Student: The target is a Streptomycetaceae deazaflavin-dependent oxidoreductase of the nitroreductase family: MSERLQRNQLVIDEFRSAGGVVGGDFAGTPLLLLTTTGARTGEQHTMPLLYLKDGERLVVFGANGGREHHPGWYHNLLADPSALVEIGKGSFKVTAAATEGEERARLWAQQLPLTPYFADFATRAGSRIIPVVVLTRSDV

The starting binder is a nanobody: QVQLQESGGGLVQPGGSLRLSCAASGSITRFSQMGWYRQPPGKQREWVATILLSGRTFYADSVKGRFAISRDNAKNTVYLQMNDLKPEDTAVYYCNAVRGHEPSWGQGTQVTVSS

Structure prediction before any mutation:
């Protein structure tokens, strides 16, 4: 098991036990857990992600620490846009949609003052354009 | 609401050094990050450096290798050590802190680099 997967699991465990509050690099950050369905396996995969609020919508960023590859959760959402979000002590279903053009630019510009080092991540990602994904509640 | 107060600005010759301080009115461990921005004369405010609660640091390319950000949680203070200063570093320097979706800003301290 990779160290990154082990760190993610520790963050998930802390998130769930403490009602959405975690330490380390996520301390004081608006954080959610995103559970996606594996594109090939059908297995559930949970990732802690920082998020931005855009009215009633939630926005997550496929920064992946500036790596040149998209994160696995983004690929999962392309195959199946249905996902589960946990925020605080609550959970709800969402439908994901990647943004493009002016909407992507607007959301990226809203996030940069909060995490200016995303500009460094965008540079490190090379030709990869960091996805900006909107999550909309789908419970009816 | 946290209040942020910068100090340590002044007039310095090219090649000189300054150390800026940003004192917070409360615990800085409640913020996901703290950082420095600057506003050069006639220009928009630009990002300089960020330090996370974990101690991880990030820098704008224009200051890498010359500036160092650090934090002292016990004193609720963030520092910016500025070495090898250039006229282009002349600006009002602002401290900021981010919690949740809201940044907090200091009032700024002037740094002037001229011969």
């Amino acid at each position: 098991m990779s160290e990154r997967l082990q760190r993610n699991q520790l963050v998930i465990d802390e998130f769930r036990s403490a009602g959405g509050v975690v330490g380390g690099d996520f301390a004081g950050t608006p954080l959610l857990l995103l559970t996606t369905t594996g594109a090939r396996t059908g297995e559930q995969h949970t990732m802690p992600l920082l998020y931005l609020k855009d009215g009633e919508r939630l926005v997550v960023f496929g920064a992946n620490g500036g790596r040149e590859h998209h994160p696995g959760w983004y690929h999962n959402l392309l195959a199946d846009p249905s996902a589960l979000v946990e925020i605080g002590k609550g959970s709800f279903k969402v439908t994901a949609a990647a943004t493009e053009g002016e909407e992507r630019a607007r959301l990226w510009a809203q996030q940069l003052p909060l995490t200016p080092y995303f500009a460094d991540f965008a540079t490190r990602a090379g030709s990869r354009i960091i996805p900006v994904v909107v999550l909309t509640r789908s419970d009816v | 609401q946290v209040q942020l107060q910068e100090s340590g600005g002044g007039l310095v010759q090219p090649g000189g050094s300054l150390r800026l301080s940003c004192a917070a009115s409360g615990s800085i461990t409640r913020f996901s990050q703290m950082g420095w921005y600057r506003q050069p004369p006639g220009k928009q405010r630009e990002w300089v450096a960020t330090i996370l609660l974990s101690g991880r640091t990030f820098y704008a390319d224009s200051v890498k290798g010359r500036f160092a950000i650090s934090r002292d949680n016990a004193k609720n203070t963030v520092y910016l050590q500025m070495n090898d200063l250039k006229p282009e570093d002349t600006a009002v320097y602002y401290c900021n802190a981010v919690r949740g979706h809201e940044p907090s800003w200091g009032q700024g301290t002037q740094v002037t680099v001229s011969s």

How does it sit?

Tutor: All structures and binding effects here are computed, not measured. Numbering is sequential along each chain, not by an antibody scheme. The binder spans two main target patches. Its Ser32, Leu52, Ser54, Gly100 and His101 meet a loop running from Asp25 to Pro30, while its Gln33, Tyr37, Trp47, Thr50, Phe58, Lys64 and Val98 meet a mostly helical stretch from Leu114 to Phe121.

Student: Is Phe58Tyr a gain or a loss for binding?

Tutor: A predicted gain, so this design becomes the parent for further edits. Either ring at this CDR2 position rests against the target's Tyr117 and Phe121. Tyrosine keeps that aromatic packing and adds a hydroxyl, though the contacts don't explain the benefit.

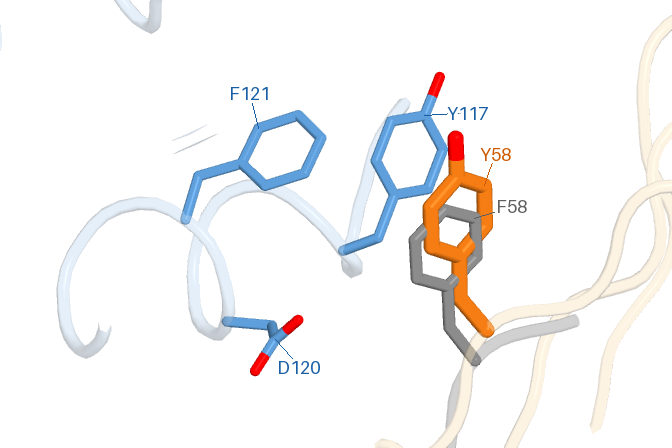
Phe58Tyr, with the old side chain gray, the new one orange, and target Tyr117, Asp120 and Phe121 blue. Only one of the repeated predictions is pictured each time, with dashes for its possible hydrogen bonds; the text counts only contacts that most of the models share.

Student: Any binding penalty from Ser32Ala?

Tutor: None is predicted, and no bonus either, so the parent stays. This CDR1 residue trades target Gly28 for Phe26 and Ala27, with a backbone hydrogen bond to Ala27. Binder Leu53 and Ser54 gain backbone bonds to target Asp25, while Arg56 loses its salt bridge there. The changes may cancel.

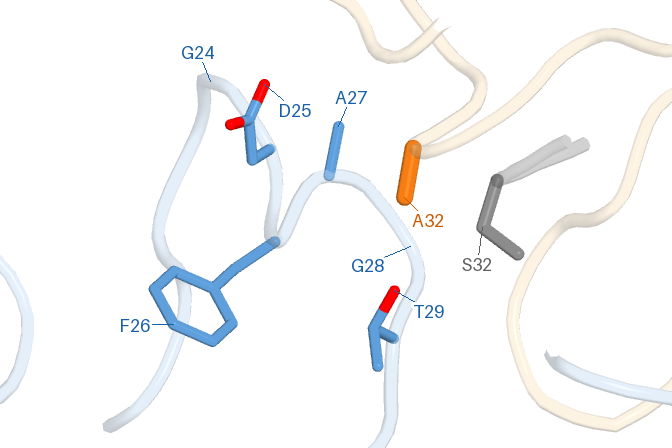
Ser32Ala beside target residues Gly24 to Thr29.

Student: Does binding rise after Leu52Gly?

Tutor: No, predicted binding falls steeply. In CDR2, Leu52 leans on target Asp25, whereas glycine holds no lasting contact. Removing the side chain probably leaves a gap and loosens the loop.

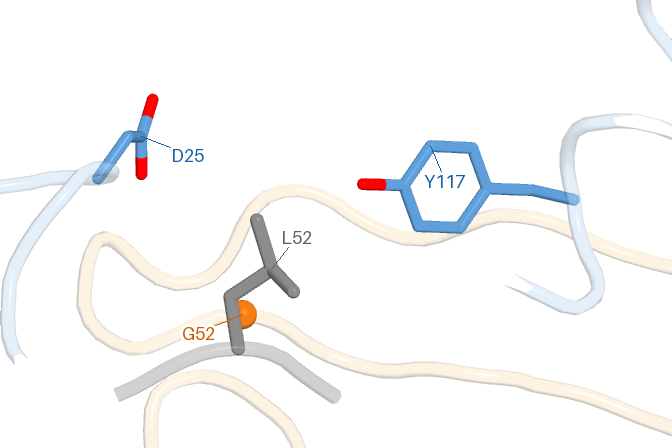
Leu52Gly with target Asp25 and Tyr117.

Student: What happens when the binder carries Arg56Tyr?

Tutor: Predicted binding improves, and this becomes the parent. CDR2 gives up a salt bridge to target Asp25 for a ring that only grazes Arg7 and Asp25. The binder shifts, bringing its Ser32 against target Asp25, Gln33 against Tyr117 and Leu53 against Gly24. The benefit may come from that resettling more than from the ring's own contacts.

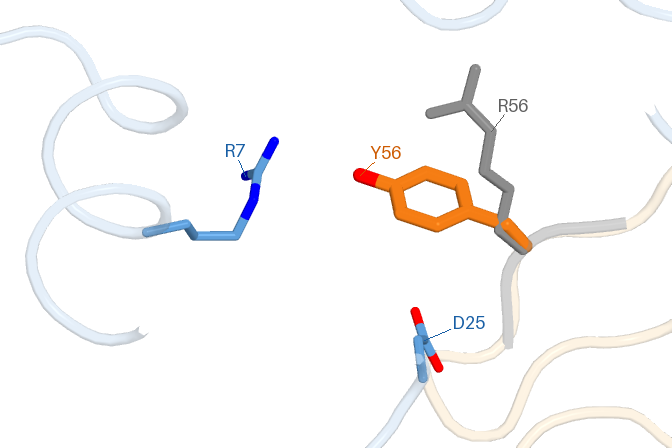
Arg56Tyr near target Arg7 and Asp25, with the old binder laid onto the new pose.

Student: Tell me whether Val98Leu/His101Gln affects binding.

Tutor: It seems to: modelled binding improves, and both CDR3 edits join the parent. Val98 has no stable contact in the previous parent, while the longer leucine reaches target Leu114. Glutamine keeps histidine's contacts with target Pro30 and Leu114. Added hydrophobic packing is a plausible reason, but neither edit is tested alone.

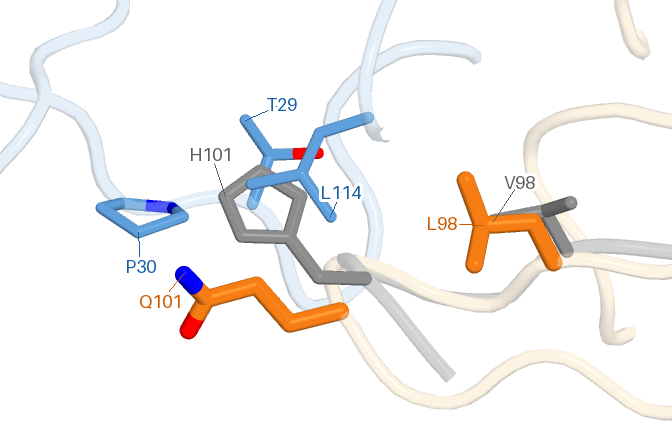
Val98Leu/His101Gln with target Thr29, Pro30 and Leu114.

Student: Would you call Tyr58Arg a gain or a loss?

Tutor: A large predicted loss. Tyr58 now nestles among target Tyr117, Asp120, Phe121 and Arg124, and with arginine the binder cannot be placed reliably. A flexible, positive side chain probably replaces the ring poorly, especially beside Arg124.

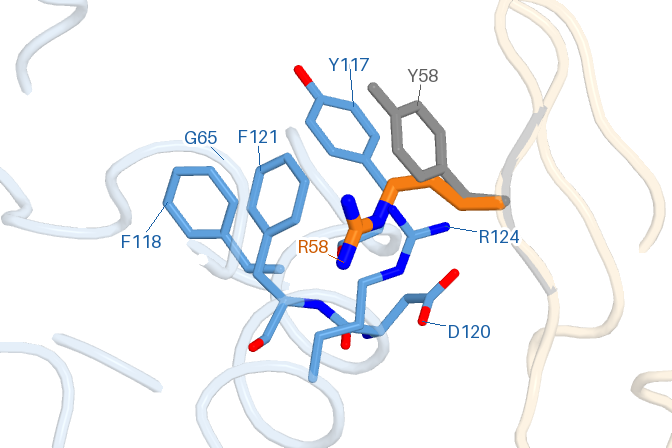
Tyr58Arg laid onto the parent's pose, near target Tyr117, Asp120, Phe121 and Arg124.

Student: Any penalty from Thr57Ser/Tyr58Asp?

Tutor: Yes, a heavy predicted penalty. Binder Thr57 only brushes target Arg124, so losing the Tyr58 ring from the helix is the likelier cause. That remains an inference, since the edits come together and the design has no dependable pose.

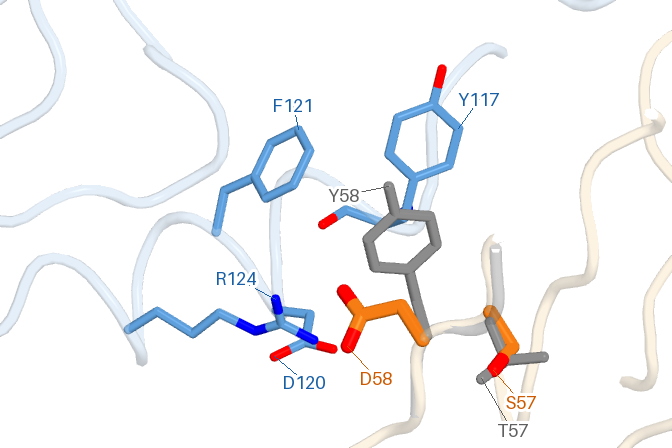
Thr57Ser/Tyr58Asp laid onto the parent's pose, with target Tyr117, Asp120, Phe121 and Arg124.

Student: Does binding rise after Ser54Lys/Tyr56Arg?

Tutor: No, it is predicted to fall sharply. Lys54 keeps the backbone hydrogen bond to target Asp25 but lacks serine's side-chain bond, and Arg56 puts a positive charge near target Arg7. Binder Leu53 also loses its bond to Asp25. Both lost bonds and repulsion could contribute.

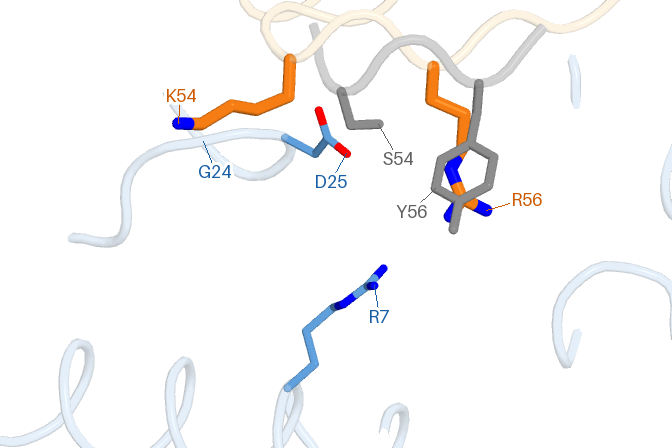
Ser54Lys/Tyr56Arg with target Arg7, Gly24 and Asp25.

Student: What happens to binding with Leu53Gly?

Tutor: It is expected to deteriorate greatly. In CDR2, Leu53 lies against target Gly24 and bonds to Asp25 through its backbone, while glycine scarcely reaches Asp25. Neighbouring Leu52 loses its Asp25 contact too, suggesting that Leu53 helps hold this loop in shape.

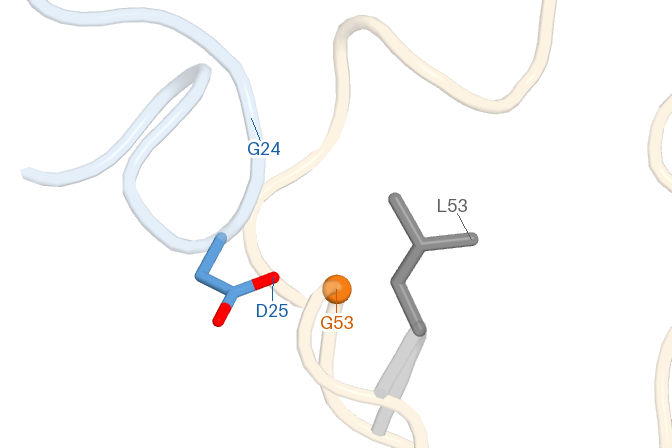
Leu53Gly beside target Gly24 and Asp25.

Student: Does Ser54Asp/Arg99Val affect binding?

Tutor: It seems to: predicted binding weakens severely. In the parent, Ser54 hydrogen-bonds to target Asp25, and Arg99 in CDR3 rests on target Ala27. This design has no trustworthy pose. Asp54 could repel Asp25, but its effect can't be separated from that of Val99.

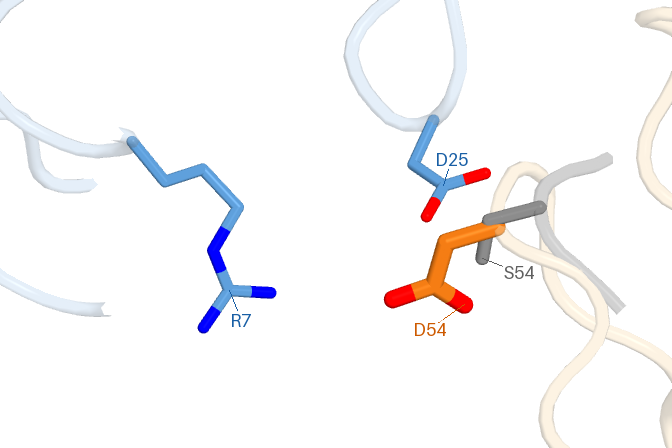
Ser54Asp laid onto the parent's pose, with target Arg7 and Asp25.

Student: Is Ser54Asp/Tyr58Arg a gain or a loss, in your view?

Tutor: A large computed loss. The edits remove both the hydroxyl that bonds to target Asp25 and the ring that meets the helix, and no reliable placement emerges. Tyr58Arg is very damaging alone, so this says little about Asp54.

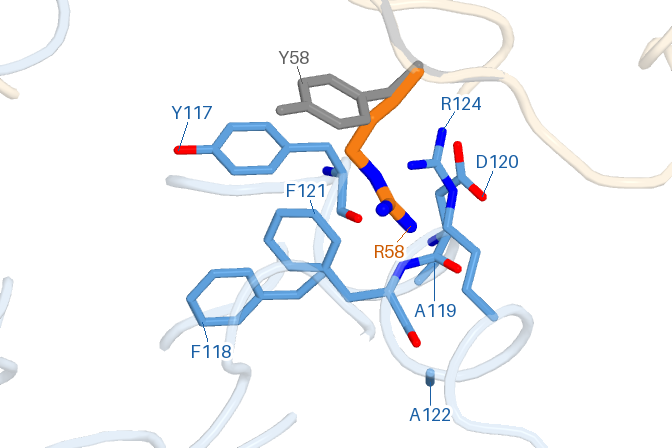
Tyr58Arg from this pair, laid onto the parent's pose, near target Tyr117, Asp120, Phe121 and Arg124.

Student: Any binding penalty from Tyr59Lys?

Tutor: Yes, a penalty is predicted. This CDR2 position loses its backbone hydrogen bond to target Asp120, and binder Asp61 loses its bond to target Thr123. Despite the opposite charges, lysine hardly touches Asp120. Tyrosine may help by positioning the backbone.

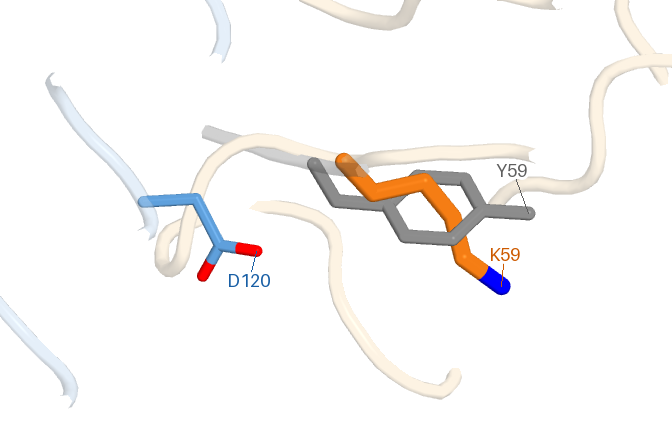
Tyr59Lys beside target Asp120.

Student: Determine whether binding rises after Leu52His.

Tutor: No, computed binding falls a long way. The parent's Leu52 touches both Asp25 and Tyr117, bridging the two target patches. With histidine the pose is uncertain; its flat, polar ring may fit that junction badly.

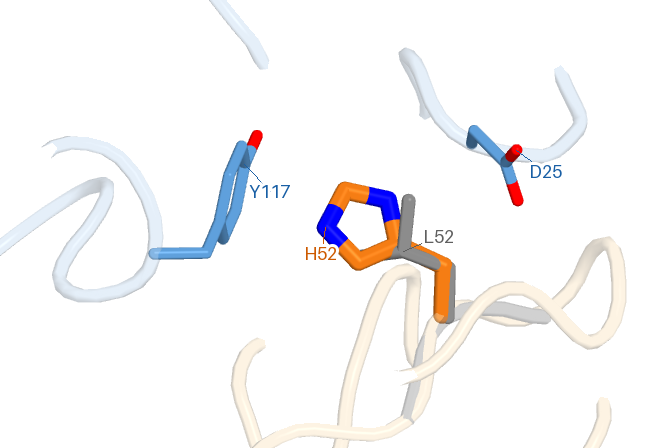
Leu52His laid onto the parent's pose, with target Asp25 and Tyr117.

Student: What happens when the binder carries Leu52Lys?

Tutor: Predicted binding deteriorates, though less than with histidine. Lysine keeps both contacts and adds a hydrogen bond to target Tyr117. Its hydrocarbon stem may partly imitate leucine, while the bond perhaps fails to repay the cost of shielding a charge from water.

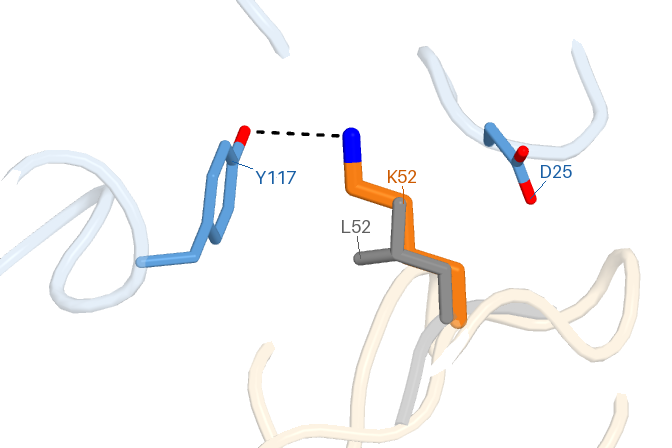
Leu52Lys with target Asp25 and Tyr117.

Student: Tell me whether Leu53Arg affects binding.

Tutor: It seems to: modelled binding weakens greatly. Arginine retains leucine's contacts with target Gly24 and Asp25, so those don't explain it. Elsewhere, binder Ser32, Asp61 and Arg99 lose interactions with target Asp25, Thr123 and Ala27 respectively, suggesting a wider disturbance of the fit.

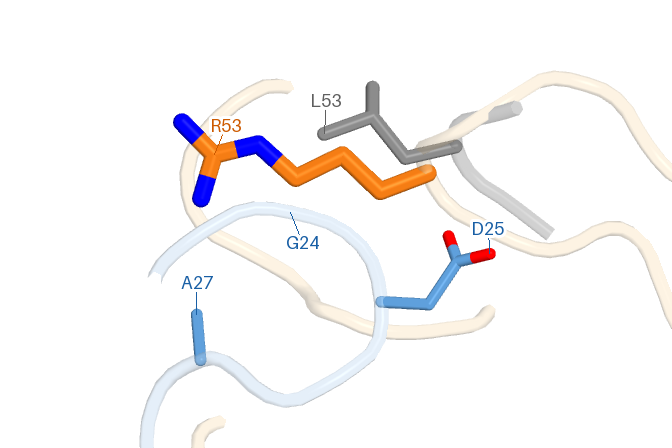
Leu53Arg with target Gly24, Asp25 and Ala27.

Student: Is Leu98Glu a gain or a loss?

Tutor: A large predicted loss. Binder Leu98 sits against target Leu114, and the glutamate design finds no convincing pose. A carboxylate is probably a poor partner for that hydrophobic side chain.

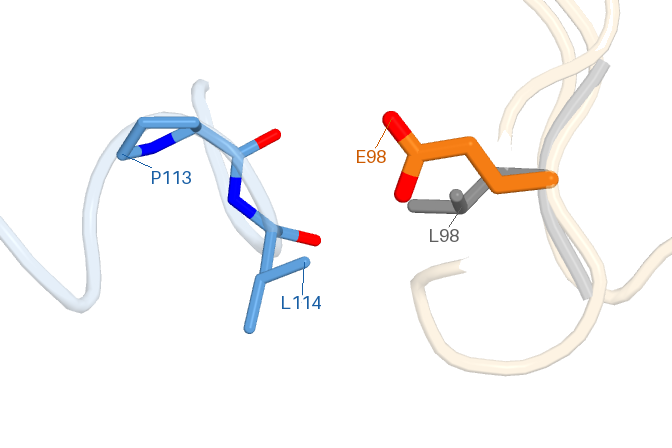
Leu98Glu laid onto the parent's pose, with target Pro113 and Leu114.

Student: Which design comes out best overall?

Tutor: The one carrying Arg56Tyr/Phe58Tyr/Val98Leu/His101Gln. It is predicted to bind far better than the start, and its interface is modelled with confidence. Its sequence is: QVQLQESGGGLVQPGGSLRLSCAASGSITRFSQMGWYRQPPGKQREWVATILLSGYTYYADSVKGRFAISRDNAKNTVYLQMNDLKPEDTAVYYCNALRGQEPSWGQGTQVTVSS

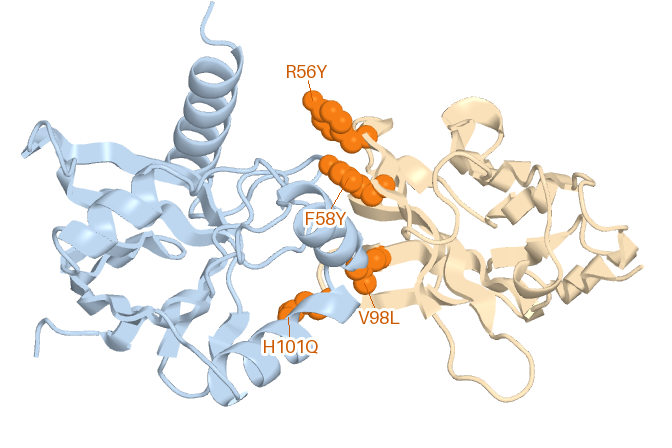
The whole final complex, with the target pale blue, the binder pale orange, and side chains that differ from the start as orange spheres.

Student: What does this target want from a binder?

Tutor: On the helical patch, the predictions favor an aromatic ring at binder position 58, tyrosine over phenylalanine, against target Tyr117 and Phe121. They also favor hydrophobic Leu98, together with Gln101, against target Leu114, and keeping Tyr59, whose backbone bonds to target Asp120. Binder Gln33, Trp47, Thr50, Asp61 and Lys64 support this side, though no edit tests them.

Around target Gly24 and Asp25, they favor leucines at binder positions 52 and 53, a small hydrogen-bonding serine at 54, and tyrosine over arginine at 56. Position 32 accepts serine or alanine.

They disfavor glycine at 52 or 53, histidine at 52, and the charged replacements tried at 52, 53, 58, 59 and 98. Charges at 54 also fare badly, though they appear only in paired edits. Even beside the target's aspartates, the predictions favor close packing and neutral hydrogen-bonding groups over added positive charge.